The starting design is a nanobody against a domain of unknown function from Eubacteriales, annotated from an E. rectale gene.

Target: MYTEAYKKLERSLTDNITEAQAKLGYSKNTMQFCYPLRTLNHFFNSEWEADEMNKALQEFIDFVAPRFGETRIEYKEHRFCFYLSEAAPTYVHEHKEKNEFIFELIQLLLKPDTSLETVTSFFKEWDKNCVIKEVNNDEFDILITFTDRDDPYYYCFKDEELQIVYHRFLPEDYEDFGF

Starting nanobody: EVQLVESGGGLVQPGGSLRLSCAASGFTLNSDSVIHWVRRAPGKGEELVARLYVEGGFTYYADSVKGRFTISADISKNTAYLQMNSLRVEDTAVYYCARNEVYWDGDKFIVHKAHWGQGTLVTVSS

Predicted starting complex, target first:
Amino acid sequence: MYTEAYKKLERSLTDNITEAQAKLGYSKNTMQFCYPLRTLNHFFNSEWEADEMNKALQEFIDFVAPRFGETRIEYKEHRFCFYLSEAAPTYVHEHKEKNEFIFELIQLLLKPDTSLETVTSFFKEWDKNCVIKEVNNDEFDILITFTDRDDPYYYCFKDEELQIVYHRFLPEDYEDFGF
Amino acid sequence: EVQLVESGGGLVQPGGSLRLSCAASGFTLNSDSVIHWVRRAPGKGEELVARLYVEGGFTYYADSVKGRFTISADISKNTAYLQMNSLRVEDTAVYYCARNEVYWDGDKFIVHKAHWGQGTLVTVSS
Repeated sequence: MYTEAYKKLERSLTDNITEAQAKLGYSKNTMQFCYPLRTLNHFFNSEWEADEMNKALQEFIDFVAPRFGETRIEYKEHRFCFYLSEAAPTYVHEHKEKNEFIFELIQLLLKPDTSLETVTSFFKEWDKNCVIKEVNNDEFDILITFTDRDDPYYYCFKDEELQIVYHRFLPEDYEDFGF
Repeated sequence: EVQLVESGGGLVQPGGSLRLSCAASGFTLNSDSVIHWVRRAPGKGEELVARLYVEGGFTYYADSVKGRFTISADISKNTAYLQMNSLRVEDTAVYYCARNEVYWDGDKFIVHKAHWGQGTLVTVSS
């Protein structure tokens, strides 16, 4: 029984749905999210091949069904893709208070001319002890993590002359990105 | 040349209505556009009045204008609008239209810096 891994995966899917809704608005449509096999192995603290992971994910589907309804899983191109019914975005929309930070961050980014100073101040409002780390690679300028919030993500930003770039990583995905 | 040109401002009595237009030229308002109306009253800073993400249909309104103002866009006319009803003296300001684009490069969310119009004056007075 992998209940803790199931909770982490449900949280990850919930956060992805919340972010998509913040960016695109709520709709009663099916959704798709894909995870590399390695990422899922990190959730399960395992080194499974696709067949074993698929078996565990079939149990996950049952675990999440009361909230997400029907979910179909397909392994393709070294990734497991979760095809969520319209029940999942409906559930998340109705319960979105749980992930308010991600929603509000996207609203902030959508304001005209948002700067990294505005972004870092926003993070400090939610966690005065958040860690802001200069990474200064080709992809990002800063990486922000929470200390006092139970939030596992690396929030990465780059402020370019004509745009601001944002991506939210699970830590294991950030390492895979090759920074 | 990329331009946003506001029009439709003027003098109106309290309780009246105005429709502001923001016409884009040199580029196309598209589904990736985020449209903003921002106002600056004399001696005051900027206030975000309304925002529309064209593709998502998601809107934001300042509390001071909720229920009175409506933001919209007509892509076929390359123009955004702000319908202002039940106008009050405190709505007196220069109103600016701004537009940026949002899009994805892989999983990265990219928000372009805004282009701004030159503003149109709205005066609400007896």

All structures and binding effects here are computed, not measured. Numbering is sequential along each chain and follows no antibody scheme.

The nanobody's CDR3 loop lies along a target strand, where binder Phe109, Val111 and Lys113 form backbone hydrogen bonds with target Tyr166, Ile164 and Leu162, respectively. Salt bridges flank this pairing, joining binder Lys108 to target Glu139 and binder Lys113 to target Asp159. Elsewhere, binder Arg51 hydrogen-bonds to target Gln107, and binder His36 and Trp116 rest against target Pro112. Each step mutates the baseline, the best design so far.

## Step 1: K108Y and H112Y

The K108Y/H112Y variant is predicted to perform on par with the baseline, which is kept. Binder Tyr108 trades the salt bridge to target Glu139 for a hydrogen bond and adds packing on target His167. Binder Tyr112 still touches target Gln163 but lacks histidine's hydrogen bond. Gains and losses may roughly cancel.

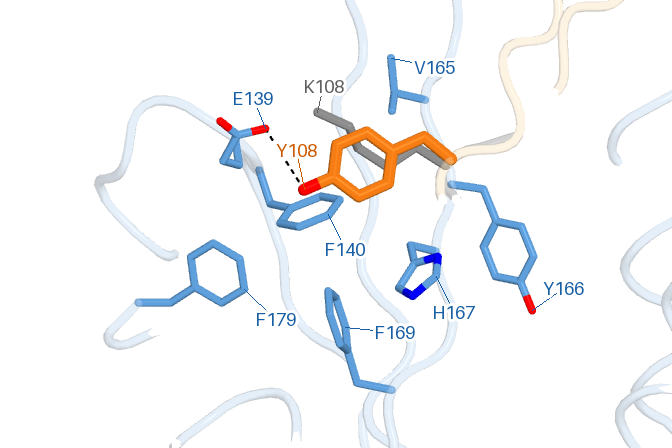
K108Y is shown with the old side chain gray, the new one orange and target residues, including Glu139 and His167, blue. These views use one predicted model apiece and draw its polar contacts as dashes; some don't hold up in repeat predictions, and the text doesn't count them.

## Step 2: F58V and K113S

Incorporating F58V and K113S is expected to reduce affinity, so neither is kept. Binder Ser113 preserves the backbone pairing but loses the salt bridge to target Asp159. That loss plausibly outweighs the new contact between Val58, in the binder's CDR2, and target Gly25.

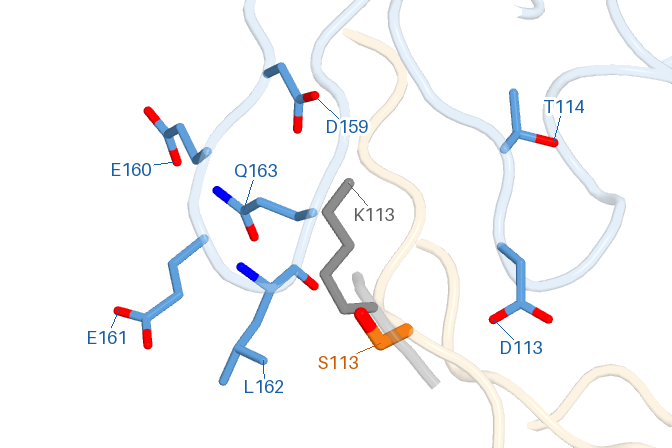
K113S is shown near target Thr114, Asp159 and Leu162.

## Step 3: K108Y and V111I

The K108Y/V111I mutant looks neutral in the model, and the baseline stands. Binder Ile111 keeps its backbone bond to target Ile164 but no longer packs against it. Binder Tyr108 again gives up the bridge to target Glu139 while reaching target His167, suggesting that this charge pair is replaceable.

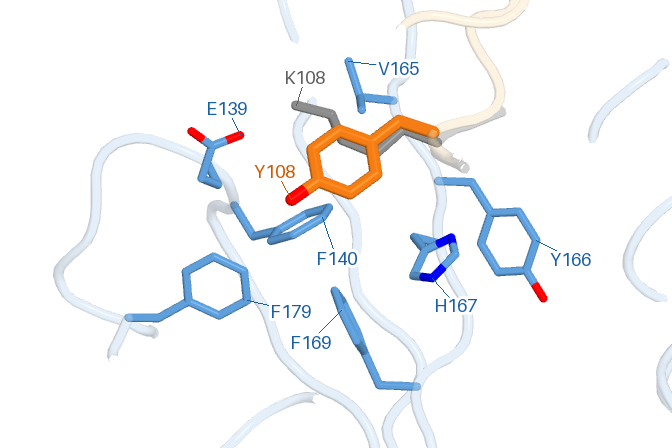
K108Y is shown near target Glu139, Phe140 and His167.

## Step 4: F109W and H112T

F109W with H112T greatly impairs predicted binding and is discarded. Binder Phe109 ordinarily nestles against target Lys23, Leu110 and Tyr166, while binder His112 bonds to target Gln163. Tryptophan may be too bulky, but the variant has no reliable pose in which to check this.

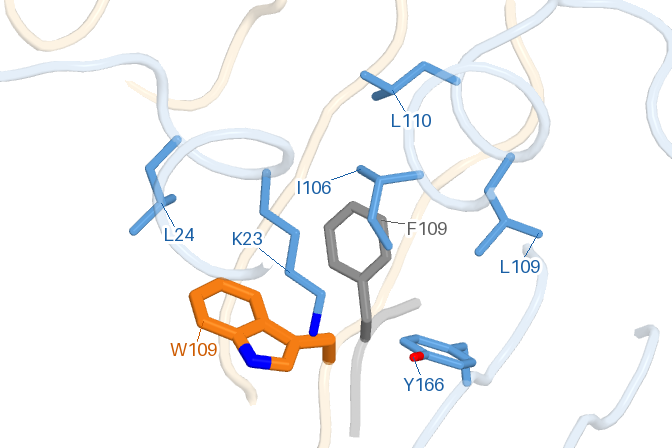
F109W is shown near target Lys23, Leu110 and Tyr166.

## Step 5: F109Q and I110L

Binding after F109Q and I110L is computed to be far weaker, and both are dropped. The model cannot place this variant with confidence. Polar glutamine may suit Phe109's largely nonpolar surroundings poorly, though reshaping binder Ile110 could also disturb its packing on target Gln163 and Val165.

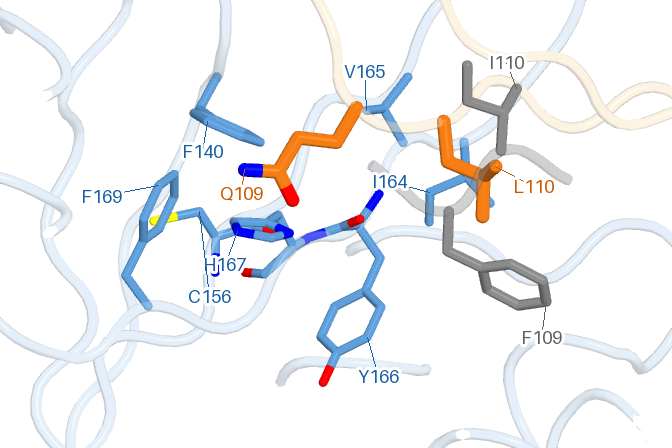
F109Q and I110L are laid onto the baseline pose near target Val165 and Tyr166.

## Step 6: F109W and A114W

The prediction is that F109W with A114W weakens binding severely, so the baseline stays. No dependable pose emerges. Binder Ala114 had fitted against target Pro112, and crowding by either tryptophan is a reasonable suspicion.

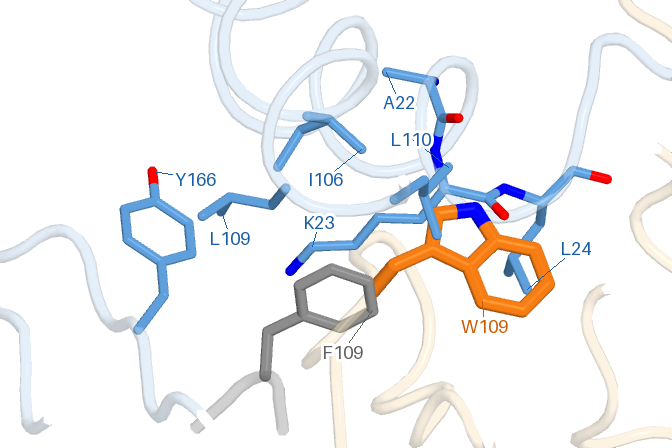
F109W is laid onto the baseline pose near target Lys23, Leu110 and Tyr166.

## Step 7: N100D and F109L

The N100D/F109L variant performs far worse than the baseline in the model and is set aside. Binder Asn100 only grazes target Leu110, Lys111 and Pro112, but aspartate puts a charge there, while leucine removes the ring at binder position 109. Without a trustworthy pose, this step cannot separate the two effects.

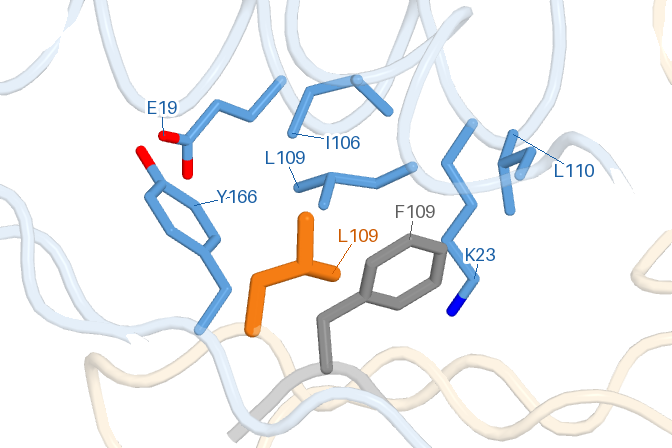
F109L is shown near target Lys23, Leu109 and Tyr166.

## Step 8: Y53I and G56S

Incorporating Y53I and G56S is predicted to boost affinity, and both CDR2 mutations enter the baseline. Binder Gly56 had no stable contact, whereas Ser56 packs against target Leu24 and hydrogen-bonds to its backbone. Binder position 53 touches the target only lightly before and after. A small hydroxyl meeting an available backbone group is the likelier explanation, although neither mutation is tested alone.

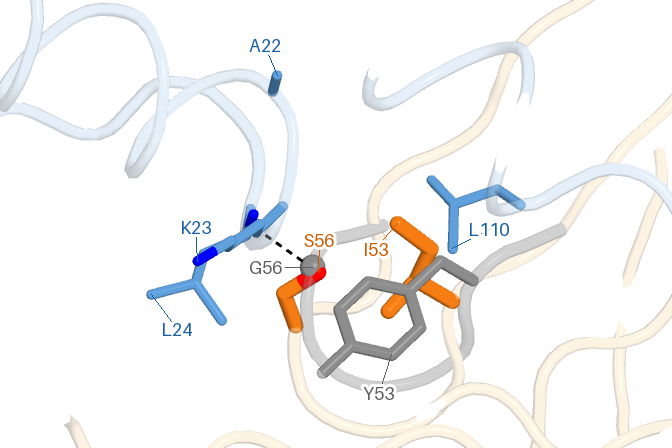
Y53I and G56S are shown near target Lys23, Leu24 and Leu110.

## Step 9: H112V and K113R

The H112V/K113R mutant looks like an improvement in modelled binding and becomes the baseline. Binder Arg113 keeps the salt bridge to target Asp159 and adds hydrogen bonds to the backbones of target Thr114 and Glu161. Its guanidinium group can serve several acceptors at once, which may more than repay the bond to target Gln163 that binder Val112 gives up.

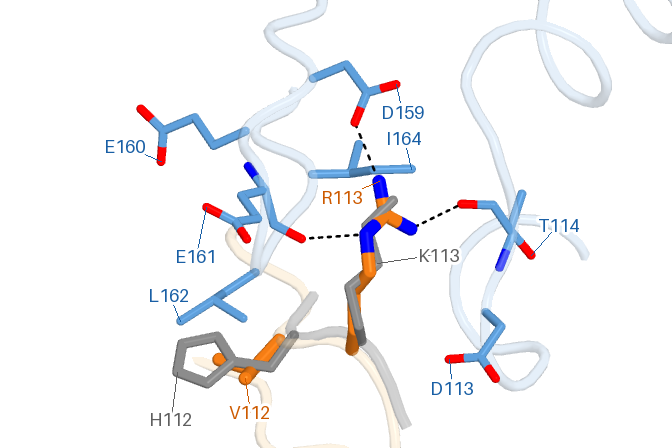
K113R and H112V are shown near target Thr114, Asp159 and Glu161.

## Step 10: R51H and N100F

R51H with N100F sharply impairs computed binding, and neither is retained. Histidine may be too short to reproduce binder Arg51's hydrogen bond to target Gln107, and binder Phe100 adds bulk near target Pro112. Both ideas are tentative because the variant's placement is uncertain.

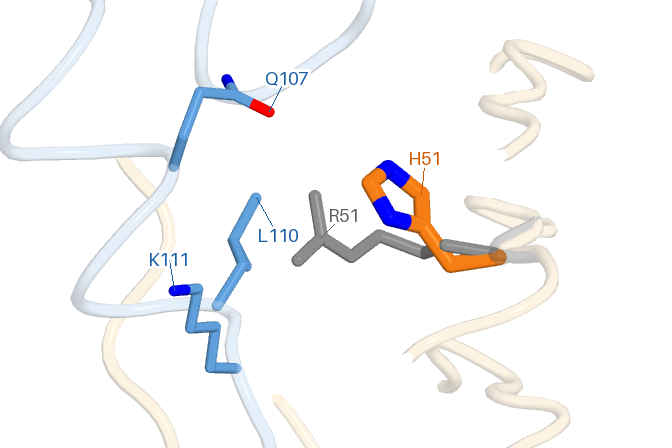
R51H is laid onto the baseline pose near target Gln107, Leu110 and Lys111.

## Step 11: F109M and R113I

Binding after F109M and R113I is predicted to be far weaker, leaving the baseline unchanged. There is no reliable pose, but isoleucine cannot supply binder Arg113's salt bridge or side-chain hydrogen bonds. Flexible methionine may also pack less firmly against target Tyr166.

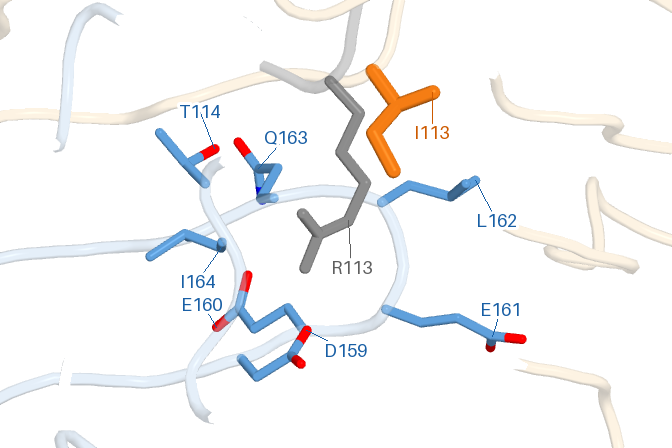
R113I is shown near target Asp159, Glu160 and Glu161.

## Step 12: Y103K and A114L

The expectation is that Y103K with A114L weakens binding greatly, so both are dropped. Binder Lys103 loses tyrosine's hydrogen bond to target Gln163. Binder Leu114 only brushes target Pro112, and the bonds from binder positions 114 and 116 to target Asp113 disappear. The larger side chain may push this edge of the interface apart.

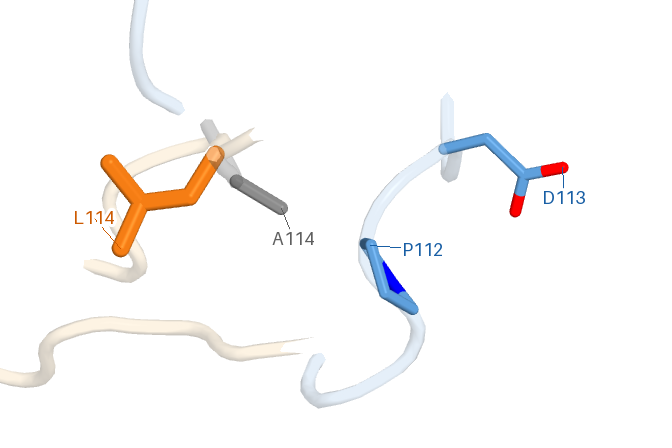
A114L is shown near target Pro112 and Asp113.

## Step 13: R51G and I110L

The R51G/I110L variant is predicted to perform far worse than the baseline and is rejected. Glycine removes the side chain that reached target Gln107, and leucine alters the branching that lay against target Val165. The model settles on no pose, so either could be responsible.

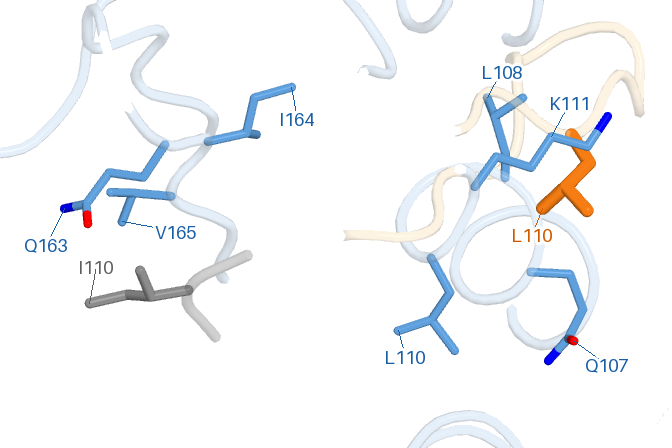
I110L is laid onto the baseline pose near target Gln163 and Val165.

## Step 14: F109R and V111P

Incorporating F109R and V111P is expected to reduce affinity drastically, and the baseline stays. No credible pose results, but chemistry suggests two causes. Proline lacks the amide hydrogen used in strand pairing, here with target Ile164, and arginine brings a positive charge toward target Lys23 and Leu110.

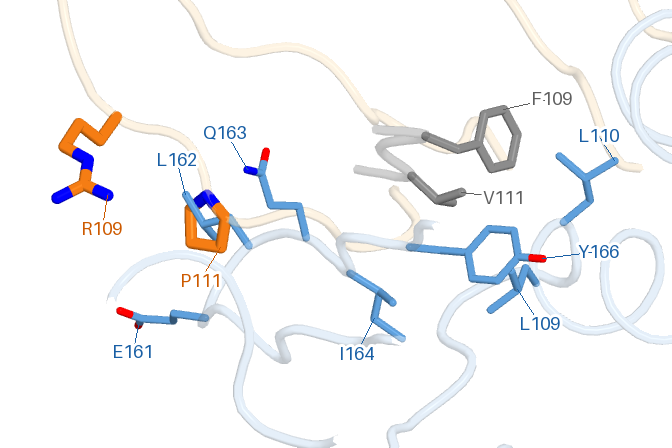
F109R and V111P are laid onto the baseline pose near target Ile164 and Tyr166.

## Step 15: R51V and F109I

The R51V/F109I mutant looks like a large setback in predicted binding and is not kept. Valine cannot replace arginine's hydrogen bond to target Gln107, and β-branched isoleucine may fit poorly beside target Tyr166. The pose is too uncertain to distinguish these explanations.

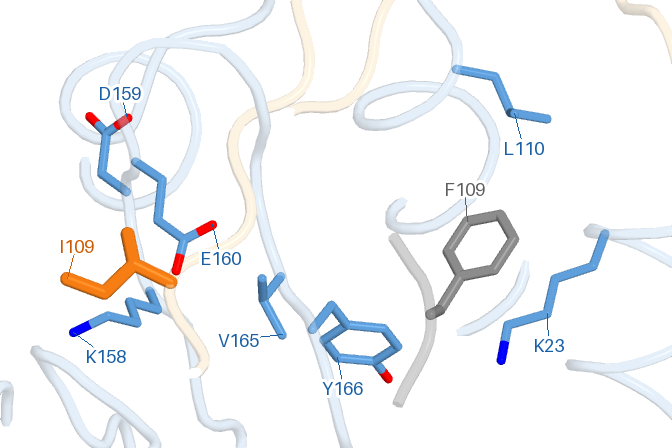
F109I is laid onto the baseline pose near target Lys23, Leu110 and Tyr166.

## Step 16: S56M and F109V

S56M with F109V strongly impairs modelled binding, so both are discarded. Binder Met56 loses serine's hydrogen bond and packing with target Leu24. Binder Val109 still pairs with target Tyr166 but no longer reaches target Leu110, probably because it is too short.

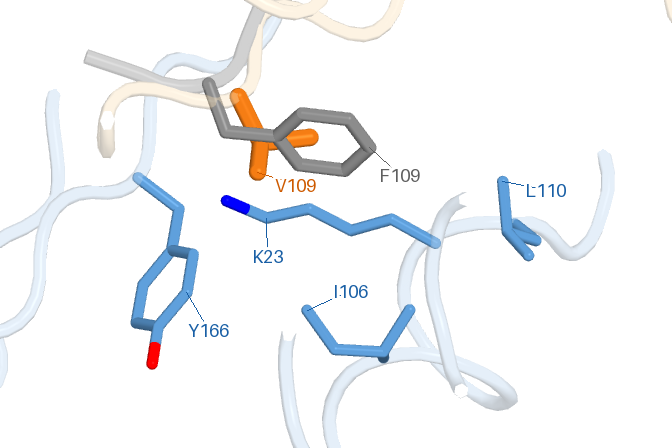
F109V is shown near target Lys23, Leu110 and Tyr166.

## Step 17: F58A and F109L

Binding after F58A and F109L is predicted to be stronger, and both enter the baseline. Binder Leu109 keeps its contacts with target Tyr166 and packs on target Leu109 instead of Lys23 and Leu110. Binder Ala58 largely withdraws from target Gly25, while binder Ile53 gains packing on target Leu110 and binder Glu55 forms a salt bridge with target Lys23. Removing the two rings may let CDR2 settle closer. The contrast with step 7 suggests that leucine's effect depends on the accompanying mutations.

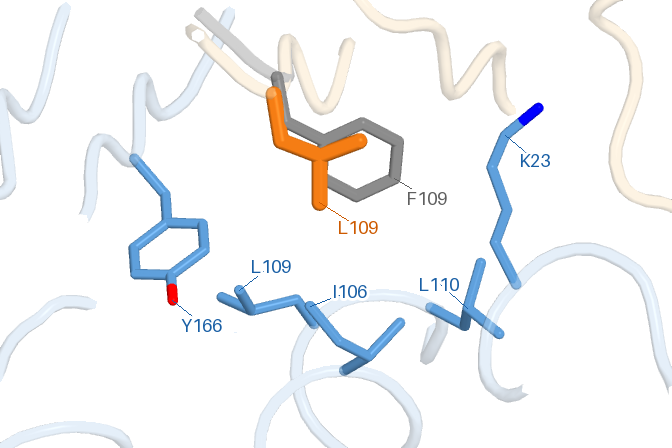
F109L is shown near target Leu109, Leu110 and Tyr166.

## What the predictions favor

The best design carries Y53I, G56S, F58A, F109L, H112V and K113R. It is predicted to bind far better than the start, with a confidently modelled interface.

Final nanobody: EVQLVESGGGLVQPGGSLRLSCAASGFTLNSDSVIHWVRRAPGKGEELVARLIVESGATYYADSVKGRFTISADISKNTAYLQMNSLRVEDTAVYYCARNEVYWDGDKLIVVRAHWGQGTLVTVSS

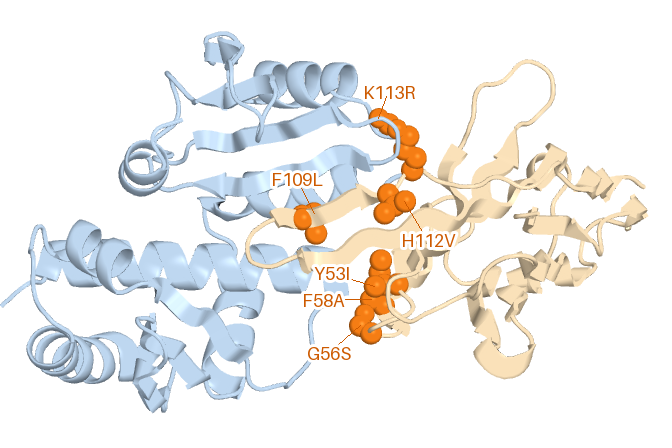
The final complex is shown with the target pale blue, the binder pale orange and side chains that differ from the start as orange spheres.

The predictions favor a CDR3 whose backbone at positions 109, 111 and 113 pairs with target Tyr166, Ile164 and Leu162. Binder position 109 suits a nonpolar side chain, either phenylalanine or, in the final setting, leucine. Position 113 suits a positive charge facing target Asp159, with arginine in the best designs. In CDR2, the favored combination is Arg51 reaching target Gln107, a small hydrogen-bonding Ser56 beside target Leu24, Glu55 meeting target Lys23, and nonaromatic residues at 53 and 58. Binder positions 108 and 112 appear more tolerant.

Because the mutations come in pairs, the cautions are inferences. On the binder, the predictions argue against replacing Arg51, Asn100, Tyr103 or Ile110, removing the charge at 113, placing proline at 111, enlarging Ala114, or putting a polar, β-branched or oversized side chain at 109.